Mutations in a minibinder directed at an Alteromonadales FeoC domain protein

A proline set within a helix is the most distinctive residue of this site on the transcriptional regulator HTH-type FeoC domain-containing protein from Alteromonadales. A serine and a glycine lie one turn before it, and a methionine, an isoleucine and a histidine follow. The preceding loop and the amino terminus make up most of the remaining surface. All structures and binding outcomes described here come from computational prediction, not from measurement.

Target sequence: MILKALSDYIQTQQRVEEKDLLKHFRLKQSGLAPMIEILIAHGHIQKTINNRGENLPAQVFYSWKEVKVIPMTAVI

Starting binder, 70 residues: SNGLDAYDAIEIDDPEVTALKKEIRRNRRELVDAGKRLGPKNMDKFDRIADRYLATILRLMAVAEAKANG

Structure prediction before any mutation:
């Protein structure tokens, strides 16, 4: 079950960079994207973006939350 | 994000590759649509859709690799 496997891996790592997640599951980013969005909406996985400067590509991280976190776009 | 899917970018003139690329687009749409309409308690219902999506991706990559080695 791929959604459970993704979720369990992120839980075990606690925090993982997207590029490492792609390598581990042998996926391209476009393949991961719809699955990871479901996991974020489920509430245990939080996406964060680390901007390294104006001329460097951003790093994308996924972190495990023991308490569910509802995306702020749904609450004001 | 760009509008170009990495799997759609595979340039192999083969009917199976063409069919698999189309199936991936369909499965992605189904998965995104399901995610928008289902609450957080329905993770198990998403797994069947996601497993089919992954299986189609893995099949495409296997076929593409075989063609590249020929």

The proline is target P34. In the starting design it is covered by R28 and L31 from binder helix 1 and by Y53 from helix 2. Helix 2 also runs past target M1, I2 and L3, while the binder's amino-terminal loop meets target K28 and S30. Below, target residues are always marked as such, and all others belong to the binder. Each step is made from, and compared with, the best design so far, called the parent.

Step 1. D47E and Y53F together make the modelled interface deteriorate sharply. In the parent, D47 lies against target M1 and L3 and hydrogen-bonds to the latter's backbone. Y53 covers target G31, P34 and M35 and bonds to the backbone of target S30 and G31. The variant cannot be placed reliably on the target. Removing the tyrosine hydroxyl or lengthening the acid could each upset these backbone bonds, but their effects are not separated here.

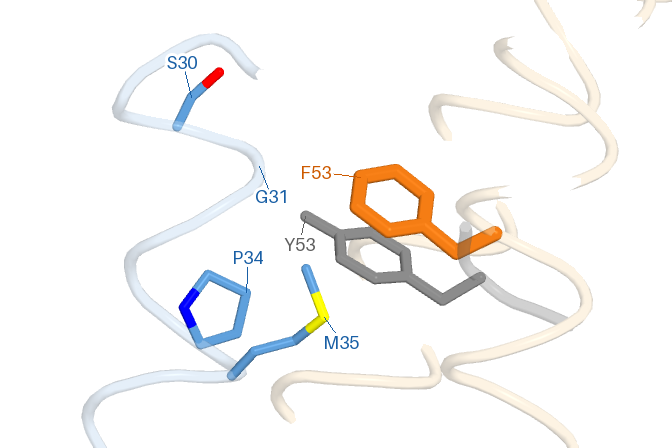
Y53F beside target S30, G31, P34 and M35, with the old side chain in grey, the new one in orange and target residues in blue. The close-ups each come from a single predicted structure, whose polar contacts are dashed; the text counts only contacts that most of the models share.

Step 2. With L54V, in helix 2, the modelled interface improves, and this variant becomes the parent. Leucine contacts target I2, whereas valine contacts both target I2 and M35. The shorter, branched side chain probably fits this hydrophobic patch better, allowing the helix to settle against the methionine.

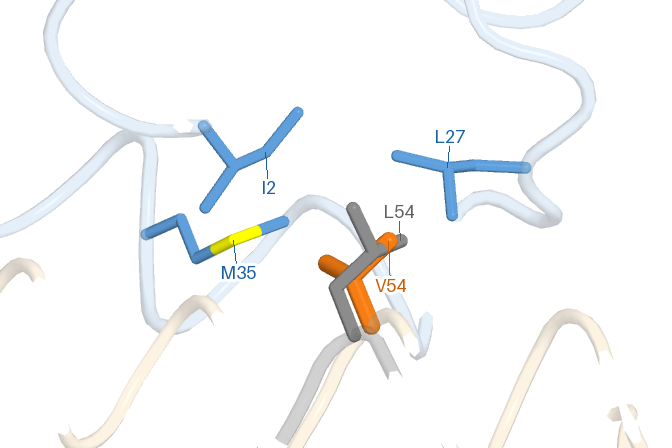
L54V with target I2, L27 and M35.

Step 3. Combining A6I with D47E causes a large deterioration of the modelled interface. A6, in the amino-terminal loop, rests on target K28 and bonds through its backbone to target S30; isoleucine meets target R26 instead. E47 keeps target L3 but loses target M1. The binder shifts, separating Y7 from target K28 and G31 and bringing L31 and F46 onto target M35. D47E is common to this step and step 1, which casts suspicion on it without isolating it.

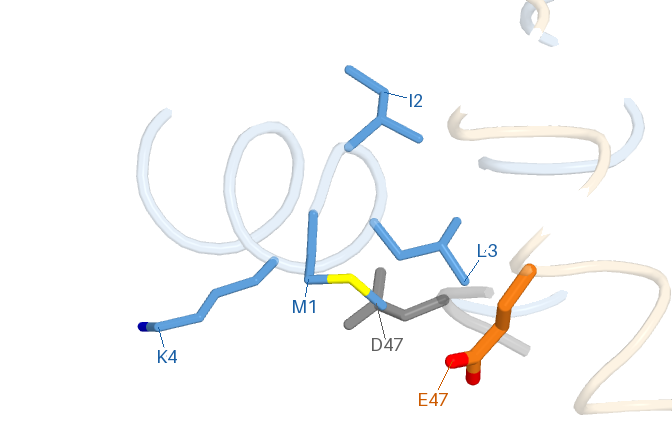
D47E with target M1, I2, L3 and K4.

Step 4. The modelled interface deteriorates severely with Y53L alone. The parent's tyrosine spans target G31, P34 and M35 and bonds to the adjacent backbone, while the leucine variant has no dependable binding position. Glycine leaves the target helix open to the close approach of a flat ring. Leucine, with neither ring nor hydroxyl, presumably cannot use that opening.

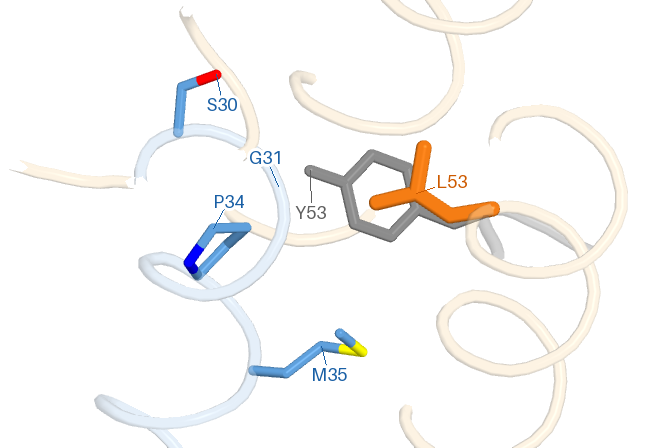
Y53L laid onto the parent's pose, with target S30, G31, P34 and M35.

Step 5. I10Q and R28M are introduced together, and the modelled interface deteriorates markedly. Loop position 10 has no lasting contact in either form, and methionine lies on target P34 as arginine does. Elsewhere, D5 loses its bond to target S30 and I57 leaves target L27, while new bonds join G3 to target S30 and D47 to target I2. These exchanges do not readily explain so large a loss, although removal of the arginine's charged group may contribute.

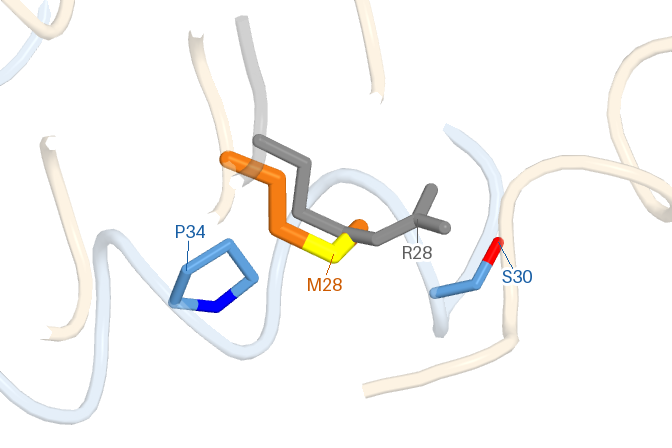
R28M with target S30 and P34.

Step 6. The pair P40I and F46I improves the modelled interface, and both mutations are carried forward. In the loop between the helices, P40 only grazes target H42, whereas isoleucine rests against it. On helix 2, I46 keeps the phenylalanine's contact with target I38 and adds target L3. M43 also gains target I38, and D47 gains bonds to the backbone of target I2 and K4. This end of the binder appears to seat more closely, though the credit belongs to the pair.

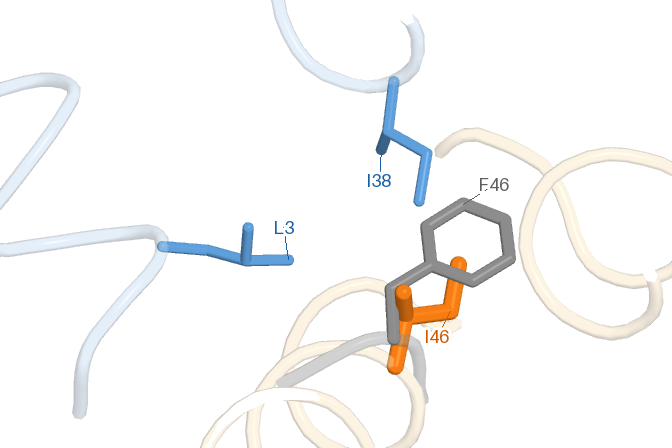
F46I with target L3 and I38.

Step 7. A steep deterioration of the modelled interface follows R28D with D44G. In the current parent, R28 covers target P34 and bonds to the backbone of target S30, while D44 hardly reaches target M1. No reliable arrangement is predicted for the variant. Aspartate lacks arginine's reach and its hydrogen-bond donors, and glycine may loosen helix 2, so either mutation could be responsible.

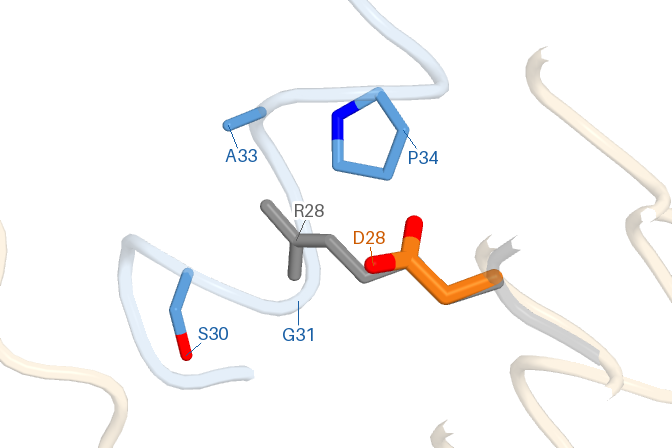
R28D laid onto the parent's pose, with target S30, G31, A33 and P34.

Step 8. A6E and M61E leave the modelled interface essentially unchanged, and the parent is retained. E6 preserves the alanine's contacts and adds hydrogen bonds to target Q29 and S30. On helix 2, E61 replaces the methionine's packing against target K28 with a salt bridge, and A50 gains target M35. The new polar contacts may only repay the cost of drawing charged groups out of water.

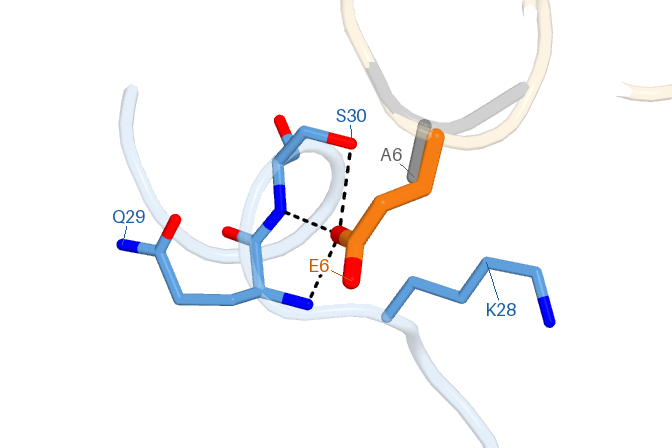
A6E with target K28, Q29 and S30.

Step 9. When I24Y is paired with L58H, the modelled interface improves, giving a new parent. On helix 1, I24 has no persistent contact, and tyrosine just brushes target S30. On helix 2, L58 scarcely meets target F25 and R26, whereas histidine bonds to the backbone of both and leans on target R26. A polar side chain plausibly suits this exposed backbone, but the more visible change need not be the cause of the gain.

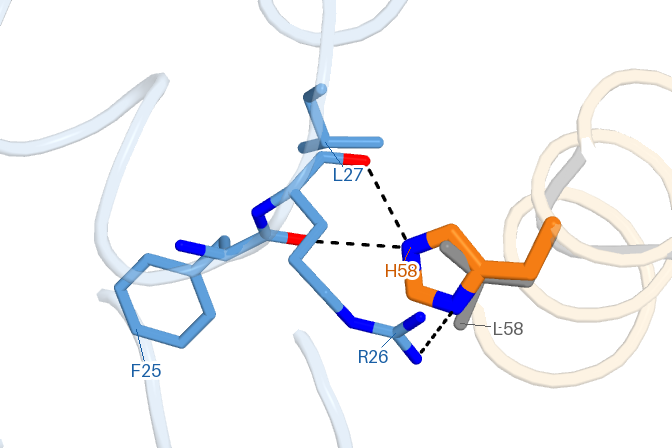
L58H with target F25, R26 and L27.

Step 10. D47I makes no appreciable difference to the modelled interface and is not kept. Aspartate bonds to the backbone of target I2, L3 and K4, at the start of a helix, where free amide groups suit a carboxylate. Isoleucine retains only the contact with target M1. I40 and M43 also leave target H42 and I46 leaves target L3, while Y53 gains a bond to target S30. The contacts do not account for this tolerance, which suggests that the aspartate's bonds are dispensable in this parent.

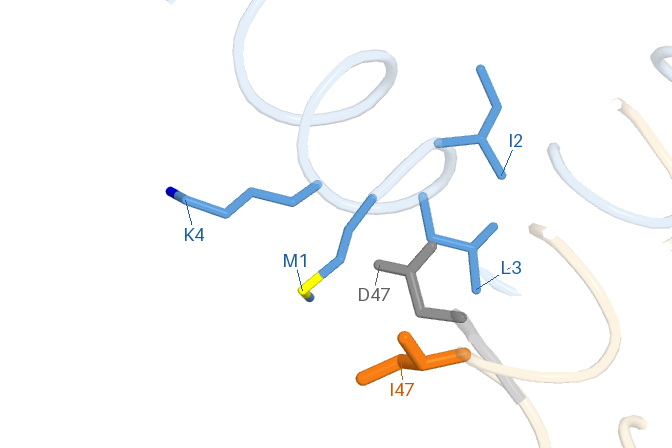
D47I with target M1, I2, L3 and K4.

Step 11. The modelled interface deteriorates greatly under D44I and A50Y, both in helix 2. Position 44 gives up a marginal contact with target M1. A50 sits against target L3, whereas tyrosine reaches target I2 and M35. Meanwhile L31 and I46 lose target I38, and M43 loses target H42. A large ring in the space of a methyl group probably props the binder away from the target helix, although A50Y is not tested alone.

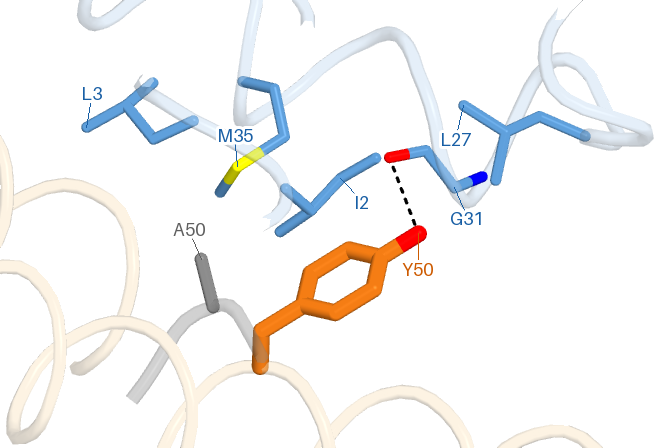
A50Y with target I2, L3, L27, G31 and M35.

Step 12. With M43L and D44P, the modelled interface holds level and the parent stands. M43 contacts target I38 and H42, and leucine keeps only the histidine. Proline drops the faint contact of D44 with target M1. It is probably tolerated because position 44 lies near the start of helix 2, where a backbone amide hydrogen is less needed.

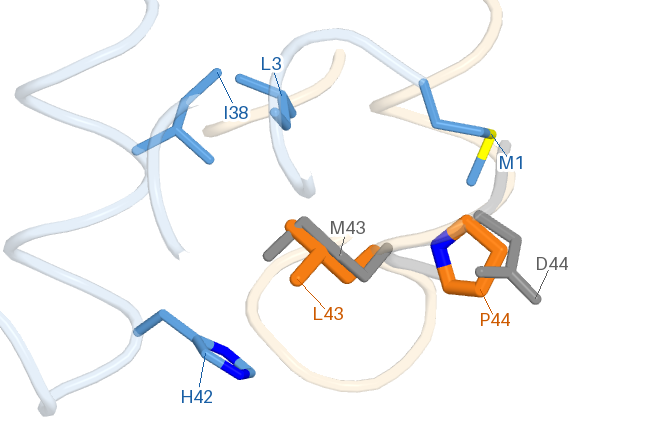
M43L and D44P with target M1, L3, I38 and H42.

Step 13. Y24L together with Y53A makes the modelled interface deteriorate. Neither new residue holds a steady contact. Position 24 loses only a light touch on target S30, but position 53 loses its bond to target G31 and its cover of target G31, P34 and M35. R28 also leaves target P34, while A50 gains target M35 and V54 gains target L27. Given step 4, removal of the Y53 ring is the likelier cause.

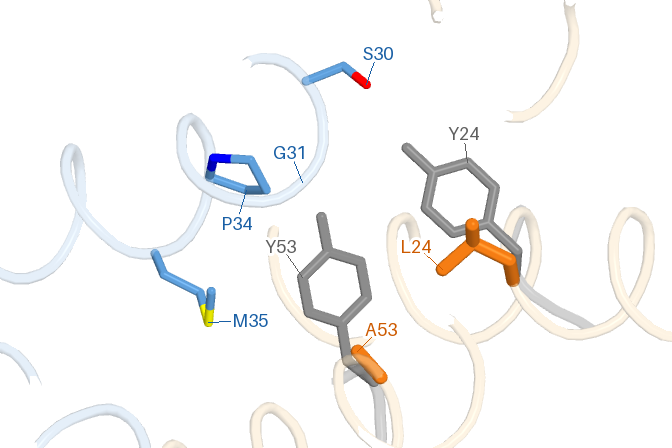
Y53A and Y24L with target S30, G31, P34 and M35.

Step 14. After H58W the modelled interface is much the same, so histidine stays. Tryptophan keeps the bonds to the backbone of target F25 and R26 but no longer lies against the arginine. Both rings carry an NH donor, and this edge of the site seems to have room for either.

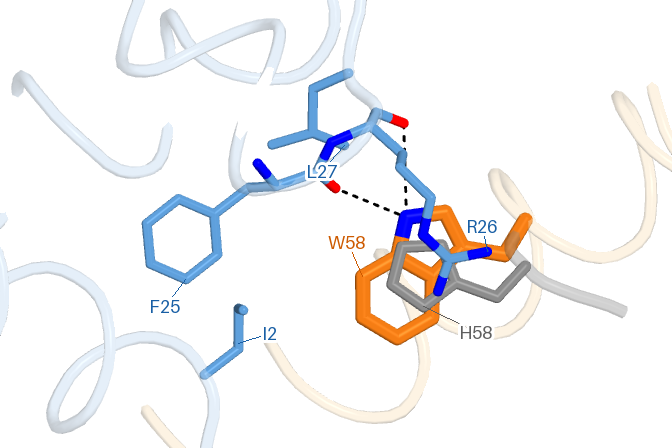
H58W with target I2, F25, R26 and L27.

Step 15. The modelled interface deteriorates when D5T accompanies R28Q. In the amino-terminal loop, threonine still touches target S30 but lacks the aspartate's hydrogen bond to it. Glutamine loses the arginine's bond to the same residue's backbone and its contact with target P34, and only skims the serine. Weaker anchoring around target S30 is a reasonable explanation, with each mutation's share unknown.

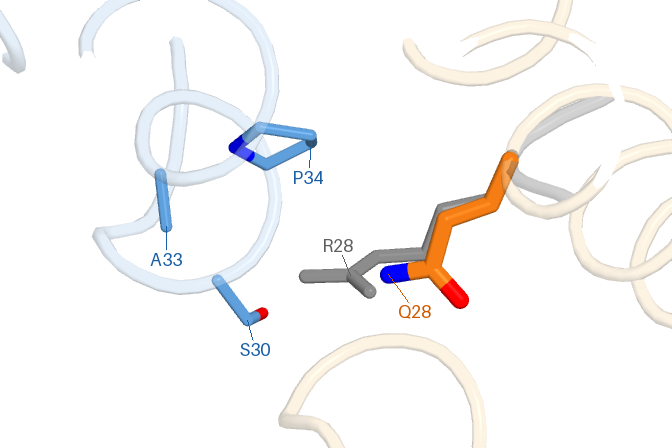
R28Q with target S30, A33 and P34.

Step 16. A6E with the reversion I40P neither improves nor worsens the modelled interface appreciably, and neither is adopted. E6 again adds bonds to target Q29 and S30. Proline here contacts target H42 as isoleucine does, and M43 gains target L3. The result hints that F46I matters more than P40I in step 6, although A6E could be masking a loss.

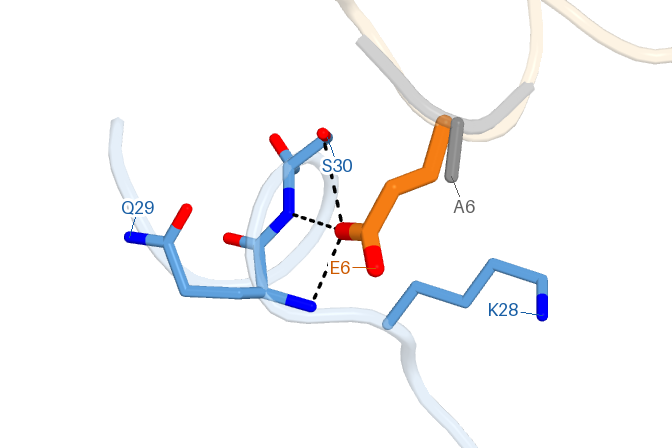
A6E with target K28, Q29 and S30.

Step 17. R28P, on its own, causes the modelled interface to deteriorate sharply. Proline still meets target P34 but cannot make the arginine's bond to the backbone of target S30, and M61 loses target K28. Position 28 lies well inside helix 1, unlike position 44 in helix 2, so distortion of the helix probably adds to the loss of the arginine.

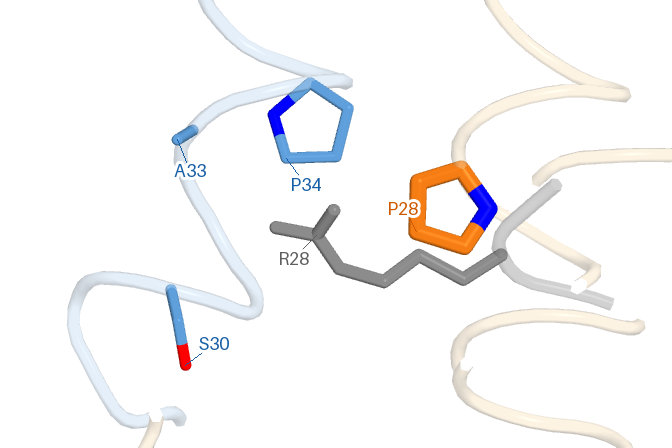
R28P with target S30, A33 and P34.

Step 18. R48K and H58Q produce no clear change in the modelled interface, and the parent remains. On helix 2, lysine loses the arginine's glancing contact with target M1. Q58 keeps none of the histidine's contacts with target F25 and R26, and M61 parts from target K28. The histidine's bonds therefore seem unnecessary, and the gain in step 9 may instead reflect Y24 or the removal of leucine from a polar setting.

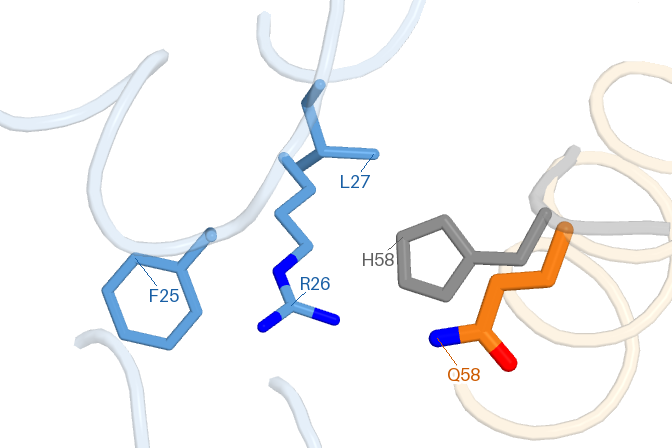
H58Q with target F25, R26 and L27.

Step 19. The modelled interface is about equal with G35W, which is not carried forward. On helix 1, glycine is barely within reach of target I38, whereas tryptophan lies across target I38 and A41. I46, however, loses target L3 and I38. The ring appears to exchange one set of hydrophobic contacts for another.

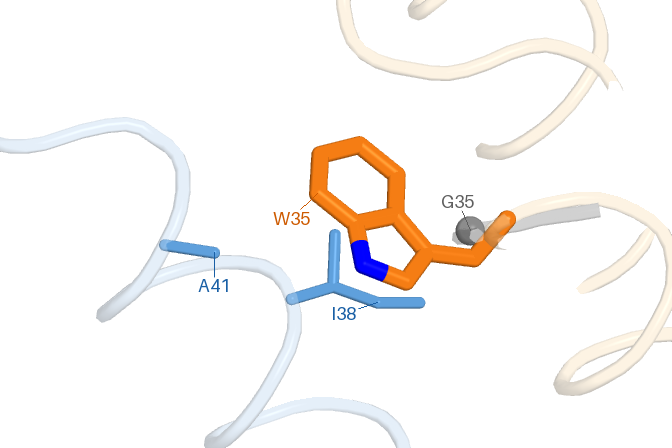
G35W with target I38 and A41.

The best design overall is that of step 9, which carries I24Y, P40I, F46I, L54V and L58H. Its modelled interface is greatly improved over that of the starting design and is predicted with confidence.

Final binder: SNGLDAYDAIEIDDPEVTALKKEYRRNRRELVDAGKRLGIKNMDKIDRIADRYVATIHRLMAVAEAKANG

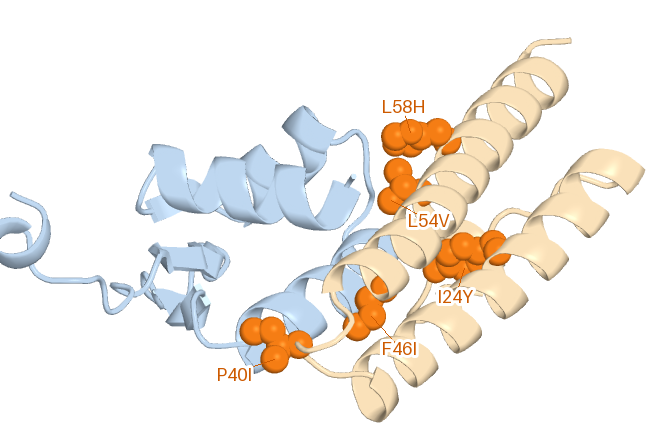
The whole final complex, with the target in pale blue, the binder in pale orange and side chains that differ from the start as orange spheres.

Against this target, the predictions favour a binder that covers target P34 and hydrogen-bonds to the backbone just before it. Tyrosine at position 53 and arginine at position 28 do both, and every variant that replaces either fares worse, although only Y53L and R28P are tested singly. D5, A6 and Y7 support this centre from the loop by holding target K28 and S30.

Around the centre, the predictions favour small or medium aliphatic side chains: valine at 54 against target I2 and M35, alanine at 50 and isoleucine at 46 against target L3, and L31 and M43 beside target I38. The edges are more permissive. Aspartate at 47 and histidine at 58 match exposed target backbone, yet isoleucine at 47 and tryptophan or glutamine at 58 serve about as well, and position 40 takes isoleucine or proline. Glutamates at 6 and 61 and tryptophan at 35 make new contacts without a predicted gain in binding.

The changes to avoid are loss of Y53 or R28 and proline within helix 1 at position 28. On the weaker evidence of paired mutations, the predictions also disfavour a bulky ring at 50, glutamate at 47 and isoleucine at 6.